User: What surface does this nanobody cover on its target, the protein component of ribonuclease P from Microcella?
Target sequence: MLARAHRVRSGSDFRETMRRGRKTANPTAVVYARSGEETAPVRFGIIVSKAVGGAVVRNRIKRRVRAICANVAPSIPAGTAVVIRMLPAAAEVSWDTLREQLTTTIRRAVNA
Starting nanobody: EVQLVESGGGLVQAGGSLRLSCVASGIASKLKAMAWYRQPPGNERDWVATIARNGIQEADSVKGRFTVSRDNAKNTLYLQMNSLEPEDTATYYCWDIKRNIWGQGTLVTVSS

A model of the two together, with the target as the first chain:
Amino acid sequence: MLARAHRVRSGSDFRETMRRGRKTANPTAVVYARSGEETAPVRFGIIVSKAVGGAVVRNRIKRRVRAICANVAPSIPAGTAVVIRMLPAAAEVSWDTLREQLTTTIRRAVNA
Amino acid sequence: EVQLVESGGGLVQAGGSLRLSCVASGIASKLKAMAWYRQPPGNERDWVATIARNGIQEADSVKGRFTVSRDNAKNTLYLQMNSLEPEDTATYYCWDIKRNIWGQGTLVTVSS
């Protein structure tokens, strides 16, 4: 479960991360990562538009992505903001494929 | 058993065009989510484009130049590559996202 302190909270923080962050993509997601103050925890924002599917599908994807974020967070430098925009193929992949591809893509965006 | 075979690669001058094909054999049902990746010499595989039920996505480096499409009657995925640059030199692979199956690749060389 992704803790509340690890969530991107403001619309401006979302926009700044997507505008200025390093961008990496795979078939299921576009990931943006931006460095920040080292005293702040790692923060994740998750965007799942209606293009991905209906409400049940989108909520399932959000839960899966939050679990992935919680797992990868300890390996990401403090102060980093990560925004993840899910793409339509996310509704068609297995859990194992989503987990592997998103973990890799998050790490690439952070280290780019 | 599903197999993916890419073809259409070759040598082309910068500014030129190529059309790659990826034929899927052994599929009883139509293709769903498919992707193109490429591996430049000495580098890791990079995502190029995805076609899924709910949309098409392209990497920023190829937007406006490459177009992914498919012909479900022929179980064939296409990549139309225009305005080729030397940086597009790579082995191109197709990937069946749901089945997690990769083709063997087709080499594209773009000379300056």
């Amino acid at each position: 479960m992704l803790a509340r302190a690890h969530r991107v909270r403001s619309g401006s923080d979302f926009r700044e991360t997507m505008r200025r962050g390093r961008k990496t993509a795979n078939p299921t997601a576009v990931v943006y990562a931006r460095s920040g103050e080292e005293t702040a925890p790692v923060r994740f924002g998750i965007i799942v538009s209606k293009a991905v599917g209906g409400a049940v599908v989108r909520n399932r994807i959000k839960r899966r992505v939050r679990a992935i974020c919680a797992n990868v967070a300890p390996s990401i430098p403090a102060g980093t903001a990560v925004v993840i925009r899910m793409l339509p193929a996310a509704a068609e992949v297995s859990w194992d494929t989503l987990r592997e591809q998103l973990t890799t893509t998050i790490r690439r965006a952070v280290n780019a | 058993e599903v197999q993916l075979v890419e073809s259409g690669g070759g040598l082309v001058q910068a500014g030129g065009s190529l059309r790659l094909s990826c034929v899927a054999s052994g599929i009883a049902s139509k293709l769903k989510a498919m992707a193109w990746y490429r591996q430049p010499p000495g580098n890791e595989r990079d995502w190029v484009a995805t076609i899924a039920r709910n949309g098409i996505q392209e990497a920023d480096s190829v937007k406006g130049r490459f177009t992914v499409s498919r012909d479900n009657a022929k179980n064939t995925l296409y990549l139309q590559m225009n305005s080729l640059e030397p940086e597009d030199t790579a082995t191109y692979y197709c990937w069946d996202i749901k089945r997690n199956i990769w083709g063997q690749g087709t080499l594209v060389t773009v000379s300056s």

Expert: It covers a strand and loop from target K23 to P27, a largely nonpolar stretch from L87 to V93 that includes the acidic E92, and the helix residues T97, Q101 and R108. The binder's framework lies over the first patch, CDR1 and CDR2 meet the second, and CDR3 reaches P27, V93 and the helix. Numbering is sequential along each chain. All structures and binding effects here are computed, not measured.

User: Should the binder with A52V and K98R be considered a gain-of-binding variant?

Expert: Yes, a large gain is predicted, and this candidate becomes the working design. In CDR2, valine keeps alanine's contact with target A89. In CDR3, lysine only grazes target E92, whereas arginine forms a salt bridge with it. Binder I97 also meets E92, while binder A33 and R53 lose their backbone hydrogen bonds to it. The salt bridge plausibly helps, but the two substitutions share the credit.

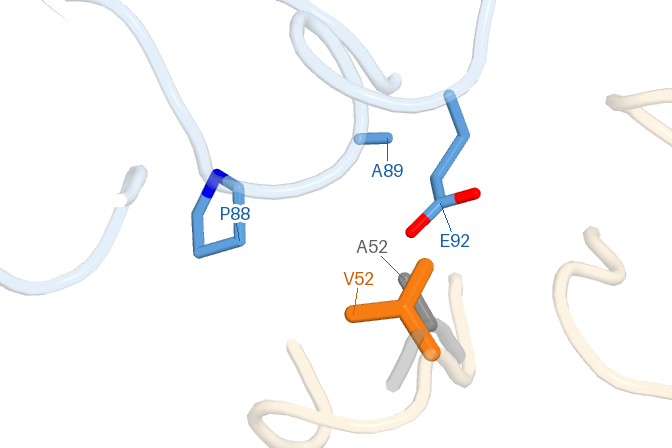
A52V near target P88, A89 and E92, with the old side chain gray, the new one orange and target residues blue. Only one of the repeated predictions is pictured each time, with dashes for its possible hydrogen bonds; the discussion ignores those that don't recur across predictions.

User: If the working design acquires G55I, which direction would binding move?

Expert: Upward, by the prediction, so G55I is carried forward. Glycine at this CDR2 position makes no lasting contact, while isoleucine rests against target P88, a nonpolar ring suited to a greasy partner. The rest of the loop also seems to settle: binder V52 adds contacts with target P88 and E92, and binder R53 hydrogen-bonds to the backbone of target A51.

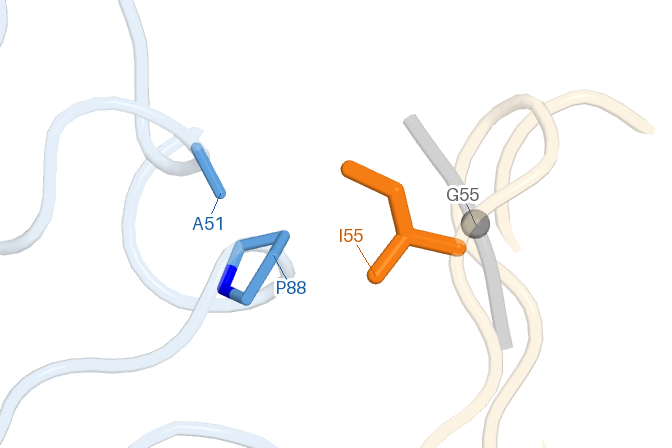
G55I with target A51 and P88.

User: Would a candidate with K32S, V52G and W95T be preferred over the working design?

Expert: No, the working design is predicted to bind far better. Binder position 32 is off the interface either way. Glycine gives up valine's fit against target P88 and A89, and threonine in CDR3 loses tryptophan's contacts with target P27 and T97. Binder R53 also releases target A51. New framework contacts with target R108 apparently cannot replace so much nonpolar surface.

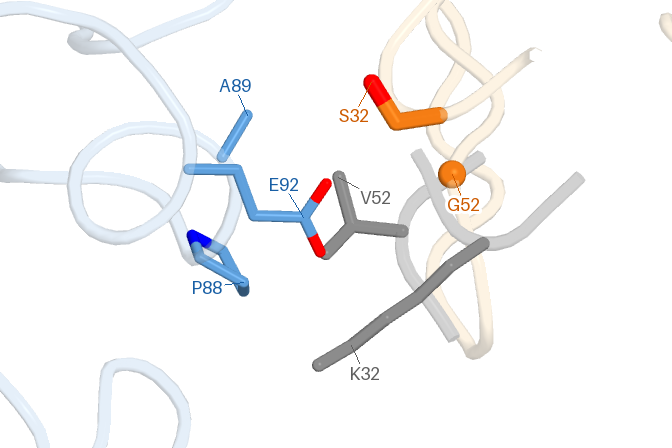
V52G and K32S with target P88, A89 and E92.

User: Does V52R make the binder bind the target better?

Expert: No, predicted binding is far worse. Arginine loses valine's contact with target A89 but gains a hydrogen bond to the target's P88 backbone and a salt bridge with E92. Meanwhile, binder R53 loses its own salt bridge with E92 and its bond to target A51. The new arginine seems to displace its neighbor, so attractive new contacts can come at a net cost.

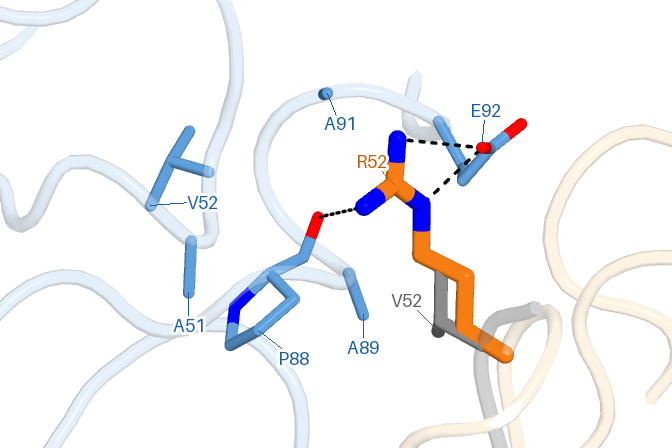
V52R with target A51, P88, A89 and E92 among the residues drawn.

User: Evaluate the effect of S29Y on affinity.

Expert: There is no discernible effect on predicted affinity, and the substitution is not kept. Neither serine nor tyrosine at this CDR1 position stays in touch with the target, so the ring probably has nothing to bind.

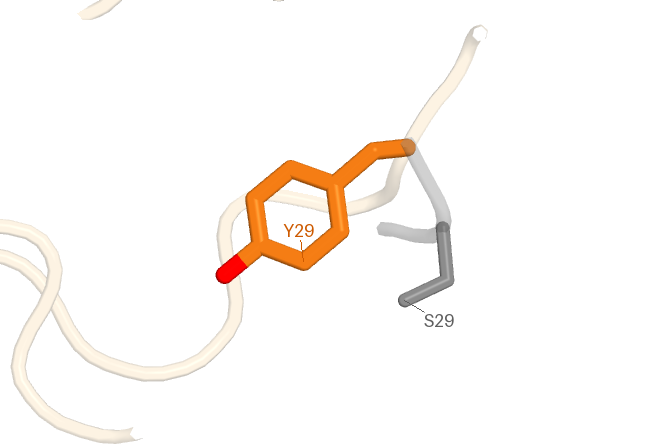
S29Y, with no target residue near enough to draw.

User: What consequence do K30T, A33S and I97A have for binding?

Expert: Predicted binding becomes stronger, and all three join the working design. Binder position 30 stays off the interface. In CDR1, serine keeps alanine's contact with target E92 and adds a hydrogen bond, a natural pairing of hydroxyl and carboxylate. In CDR3, alanine only brushes target E92 and V93, where isoleucine sat snugly, but binder W95 now reaches V93. The new bond and the extra room may both contribute.

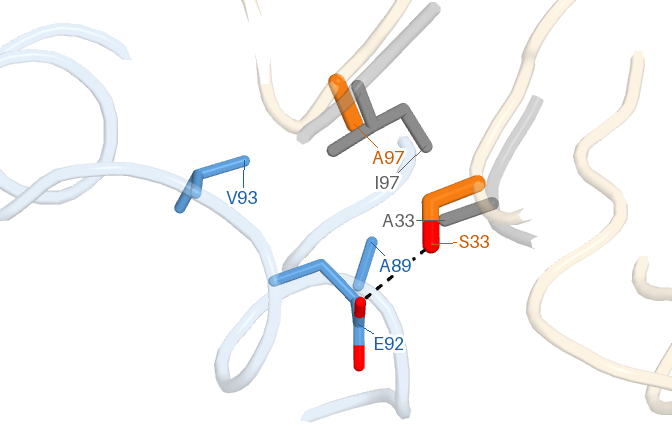
I97A and A33S with target A89, E92 and V93.

User: Does V52Y count as a gain-of-binding variant?

Expert: No, it is predicted to lose a great deal of binding. The model cannot place this candidate reliably, so its contacts are unknown. Valine sits against target P88, A89 and E92, and an aromatic ring is probably too large for that space.

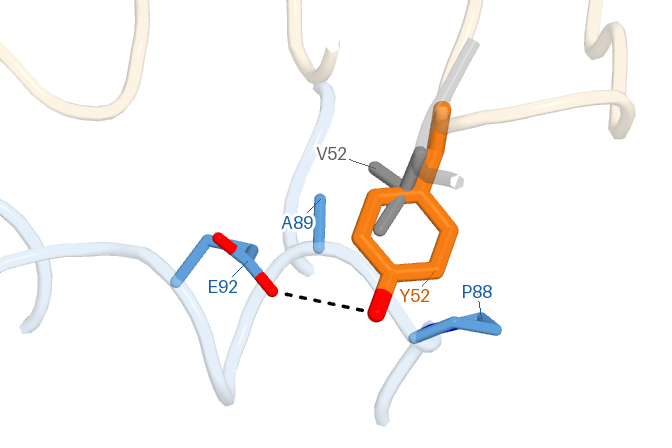
V52Y with target P88, A89 and E92.

User: Suppose the working design acquires A28G and Q57E. Where does binding go?

Expert: Probably nowhere; the prediction stays flat, and neither is adopted. Binder position 28 is away from the target in both forms. In CDR2, glutamate lies against target L87 just as the similarly shaped glutamine does.

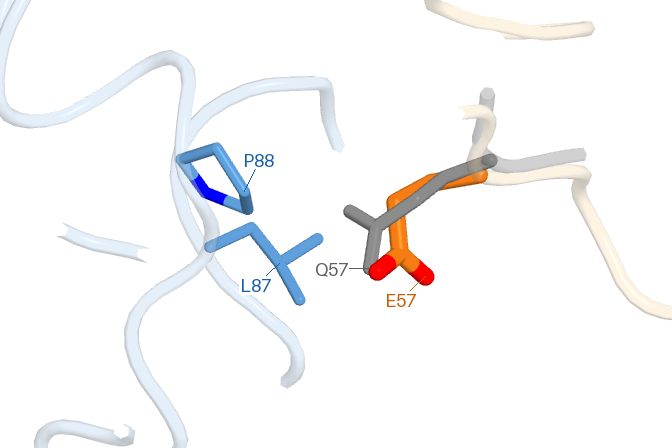
Q57E with target L87 and P88.

User: Would a candidate with A28G, N54S and R99K engage the target better?

Expert: No, neither it nor the working design is predicted to bind better, so nothing changes. None of these binder positions holds a contact before or after. N54 touches target P88 in the starting design, but no longer does in the working design.

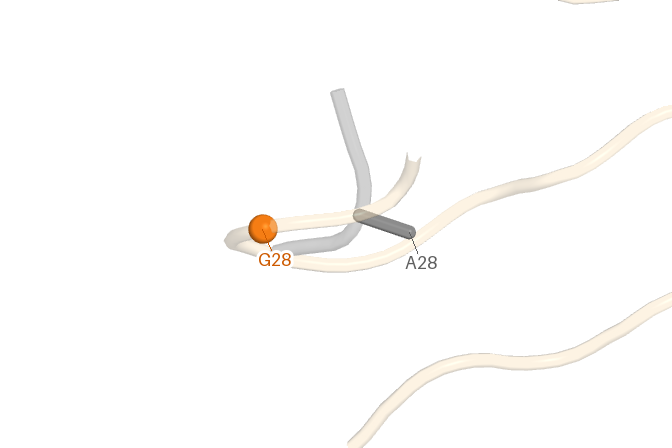
A28G, with no target residue within drawing range.

User: Do V52I, R53K and N100Q improve binding?

Expert: No, modelled binding falls sharply, and the binder shifts on the target. Isoleucine loses target A89. Lysine loses arginine's bond to target A51 and its salt bridge with E92. In CDR3, glutamine fits closer to target T97 than asparagine does and hydrogen-bonds to Q101. Framework W47 leaves target A25, N26 and P27 for L87. New contacts, including framework bonds to target K23 and P27, do not seem to offset the disturbed CDR2.

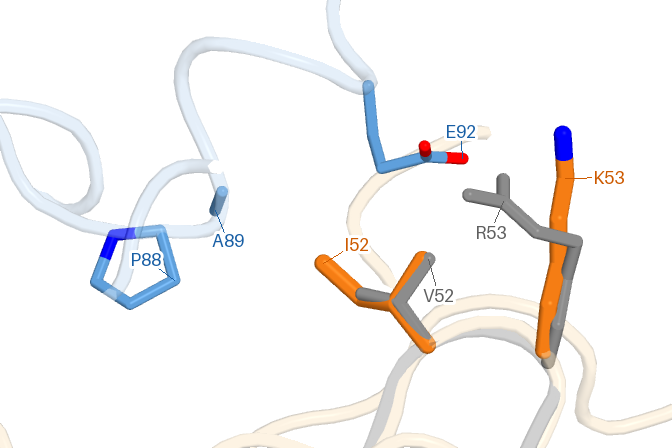
V52I and R53K with target P88, A89 and E92, the old binder laid onto the new pose.

User: How do S33K, V52W and R98N affect affinity?

Expert: Predicted affinity decreases greatly, and no trustworthy binding arrangement emerges. The serine that bonds to target E92, the arginine that pairs with it and the compact valine beside target P88 all go at once. Crowding by tryptophan and lysine is plausible, but the causes cannot be separated.

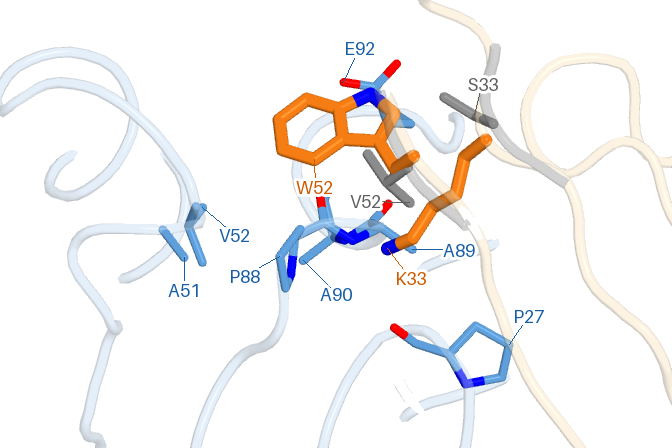
V52W and S33K laid onto the earlier design's pose, with target P27, P88, A89 and E92 among the residues drawn.

User: What follows for binding from S33A, A35S and V52I?

Expert: It becomes much weaker in the prediction. Alanine still touches target E92 but cannot make serine's hydrogen bond. Binder position 35 skims target P27 either way. Isoleucine keeps valine's partners, yet binder R53 loses target A51 and binder T50 loses P27. Even one extra carbon may nudge CDR2 out of place, though the missing hydroxyl could matter too.

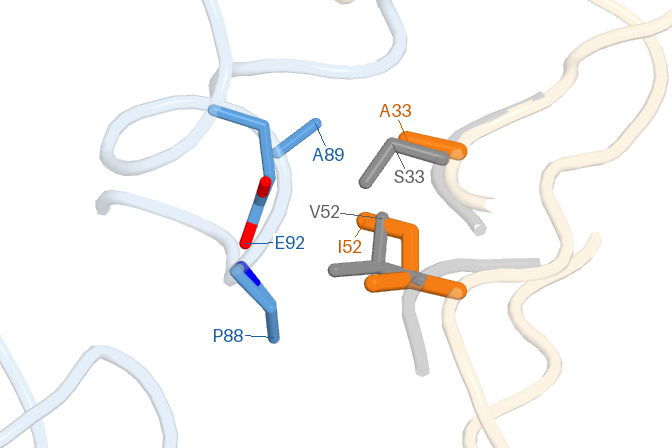
V52I and S33A with target P88, A89 and E92.

User: Is the candidate with A97L and R98Y a gain-of-binding variant?

Expert: No, it is predicted to lose binding. Leucine reaches target A89 and V93 more fully than alanine, but binder W95 loses target P27 and V93. Uncharged tyrosine only grazes target E92, so arginine's salt bridge is gone. Either that loss or crowding of the tryptophan could be responsible.

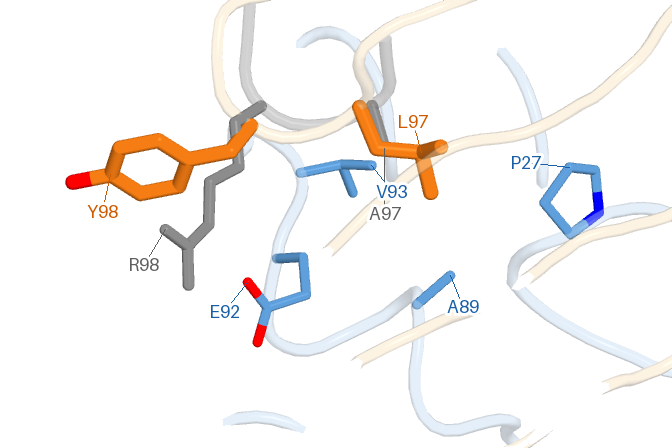
A97L and R98Y with target P27, A89, E92 and V93.

User: With S33F, I55V and A97L, which way would binding move?

Expert: Far downward, the model suggests. Phenylalanine touches target E92 without serine's hydrogen bond, and valine is almost out of reach of target P88, which isoleucine covers. Leucine again meets target A89 and V93 while binder W95 loses V93, hinting that they compete for space. Binder R53 also loses target A51.

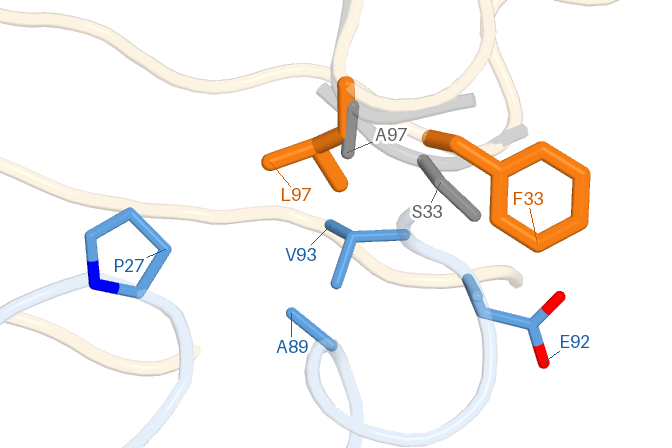
A97L and S33F with target P27, A89, E92 and V93.

User: Would V52L with R98K be preferred for engaging the target?

Expert: No, the working design is expected to bind far better. Leucine keeps target P88 and E92 but misses A89, and binder R53 loses target A51. Lysine retains the positive charge but not the salt bridge with E92, perhaps lacking arginine's reach and broad bonding group. Chemically conservative substitutions need not preserve geometry.

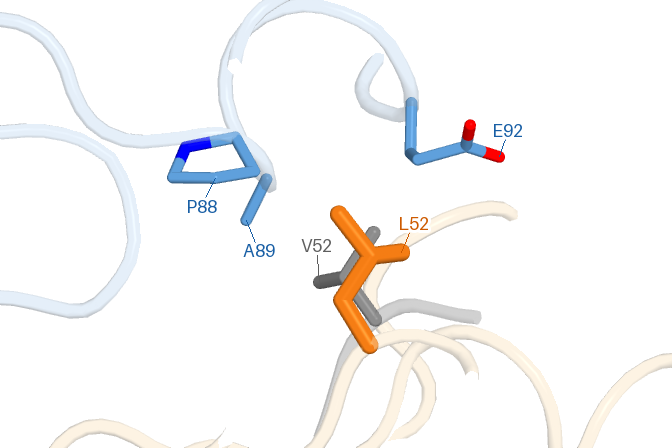
V52L with target P88, A89 and E92.

User: Does Q57E alone make it bind better?

Expert: No, predicted binding stays about the same, and glutamine remains. Both side chains rest against target L87, which suggests that this contact is indifferent to the charge at the tip.

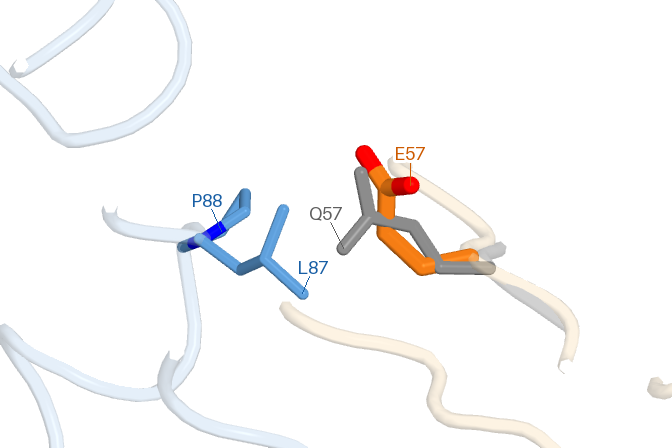
Q57E beside target L87 and P88.

User: Evaluate the effect of S33R, I55E and R98K on affinity.

Expert: Computed affinity drops steeply, and the binder's placement is too uncertain to read contacts. Arginine may be too long for serine's spot against target E92, glutamate is a poor chemical match for target P88, and lysine makes no salt bridge with E92 in the earlier models. Any of these could contribute.

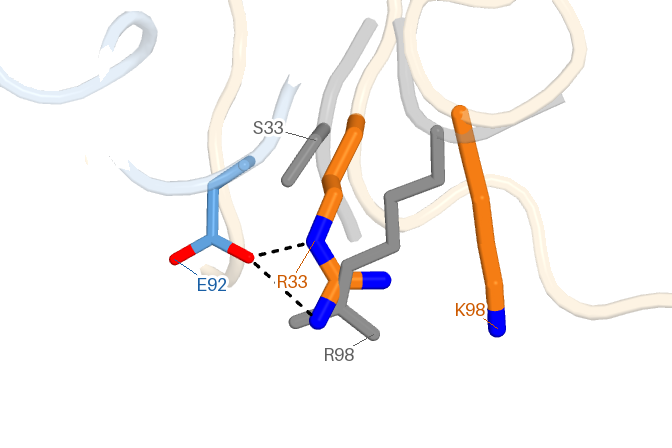
S33R and R98K with target E92.

User: What consequence do I56L, Q57D and R99K have?

Expert: Essentially none; predicted binding is unchanged, and the working design stands. Binder positions 56 and 99 stay clear of the target. The shorter aspartate only skims target L87 and P88, so glutamine's closer contact with L87 appears to be worth little.

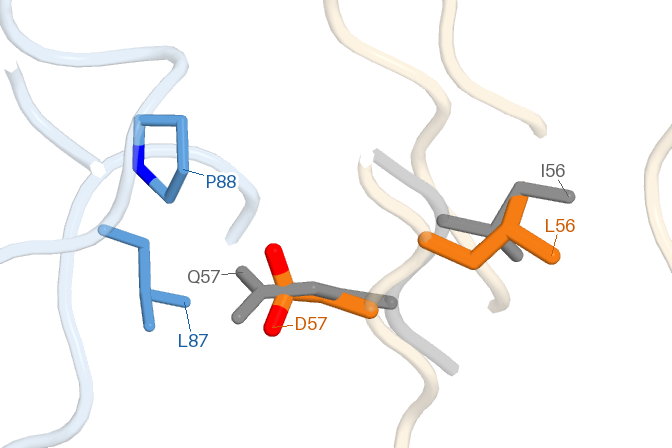
Q57D and I56L with target L87 and P88.

User: Should S33G, A35Y and T50I be considered a gain of binding?

Expert: No, a large loss is predicted, with no dependable model of the complex. Glycine removes the hydroxyl that bonds to target E92. Binder A35 and T50 both lie by target P27, so larger side chains there may leave the proline too little room, although that remains an inference.

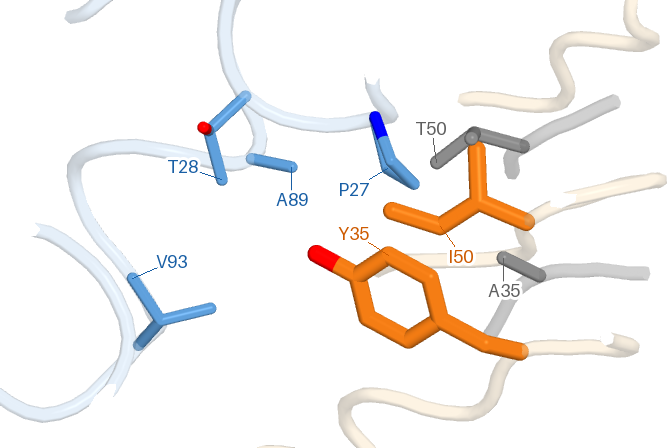
A35Y and T50I with target P27, T28, A89 and V93.

User: Which design comes out best, and what does this target want from a binder?

Expert: The best is the working design carrying K30T, A33S, A52V, G55I, I97A and K98R. It is predicted to bind far better than the start, with a confidently modelled interface.
Final nanobody: EVQLVESGGGLVQAGGSLRLSCVASGIASTLKSMAWYRQPPGNERDWVATIVRNIIQEADSVKGRFTVSRDNAKNTLYLQMNSLEPEDTATYYCWDARRNIWGQGTLVTVSS

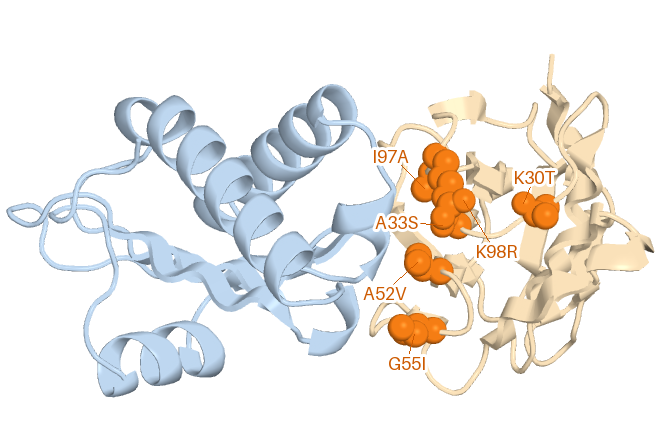
The whole final complex, with the target pale blue, the binder pale orange and side chains that differ from the start as orange spheres.

The predictions favor surrounding target E92 with a small hydroxyl at binder position 33 and arginines at 53 and 98. R53 also bonds to the backbone of target A51, a contact that several much weaker candidates lose. Over target P88 and A89, they favor fitted nonpolar side chains: valine at binder 52 and isoleucine at 55. Every candidate replacing that valine fares far worse, though only arginine and tyrosine are tried alone.

Target P27 is covered by binder Y37, W47, T50 and W95, and a small residue at binder 97 seems to let W95 reach target V93. Binder E44 and D60 pair with target R108 and K23, but their worth is untested. Binder positions 28, 29, 54, 56, 57 and 99 tolerate the substitutions tried, without predicted gain.

The predictions argue against bulk or charge at binder 52. Less directly, because these substitutions come in groups, they also disfavor large residues at 33, 35 and 97, lysine in place of either arginine, and losing W95.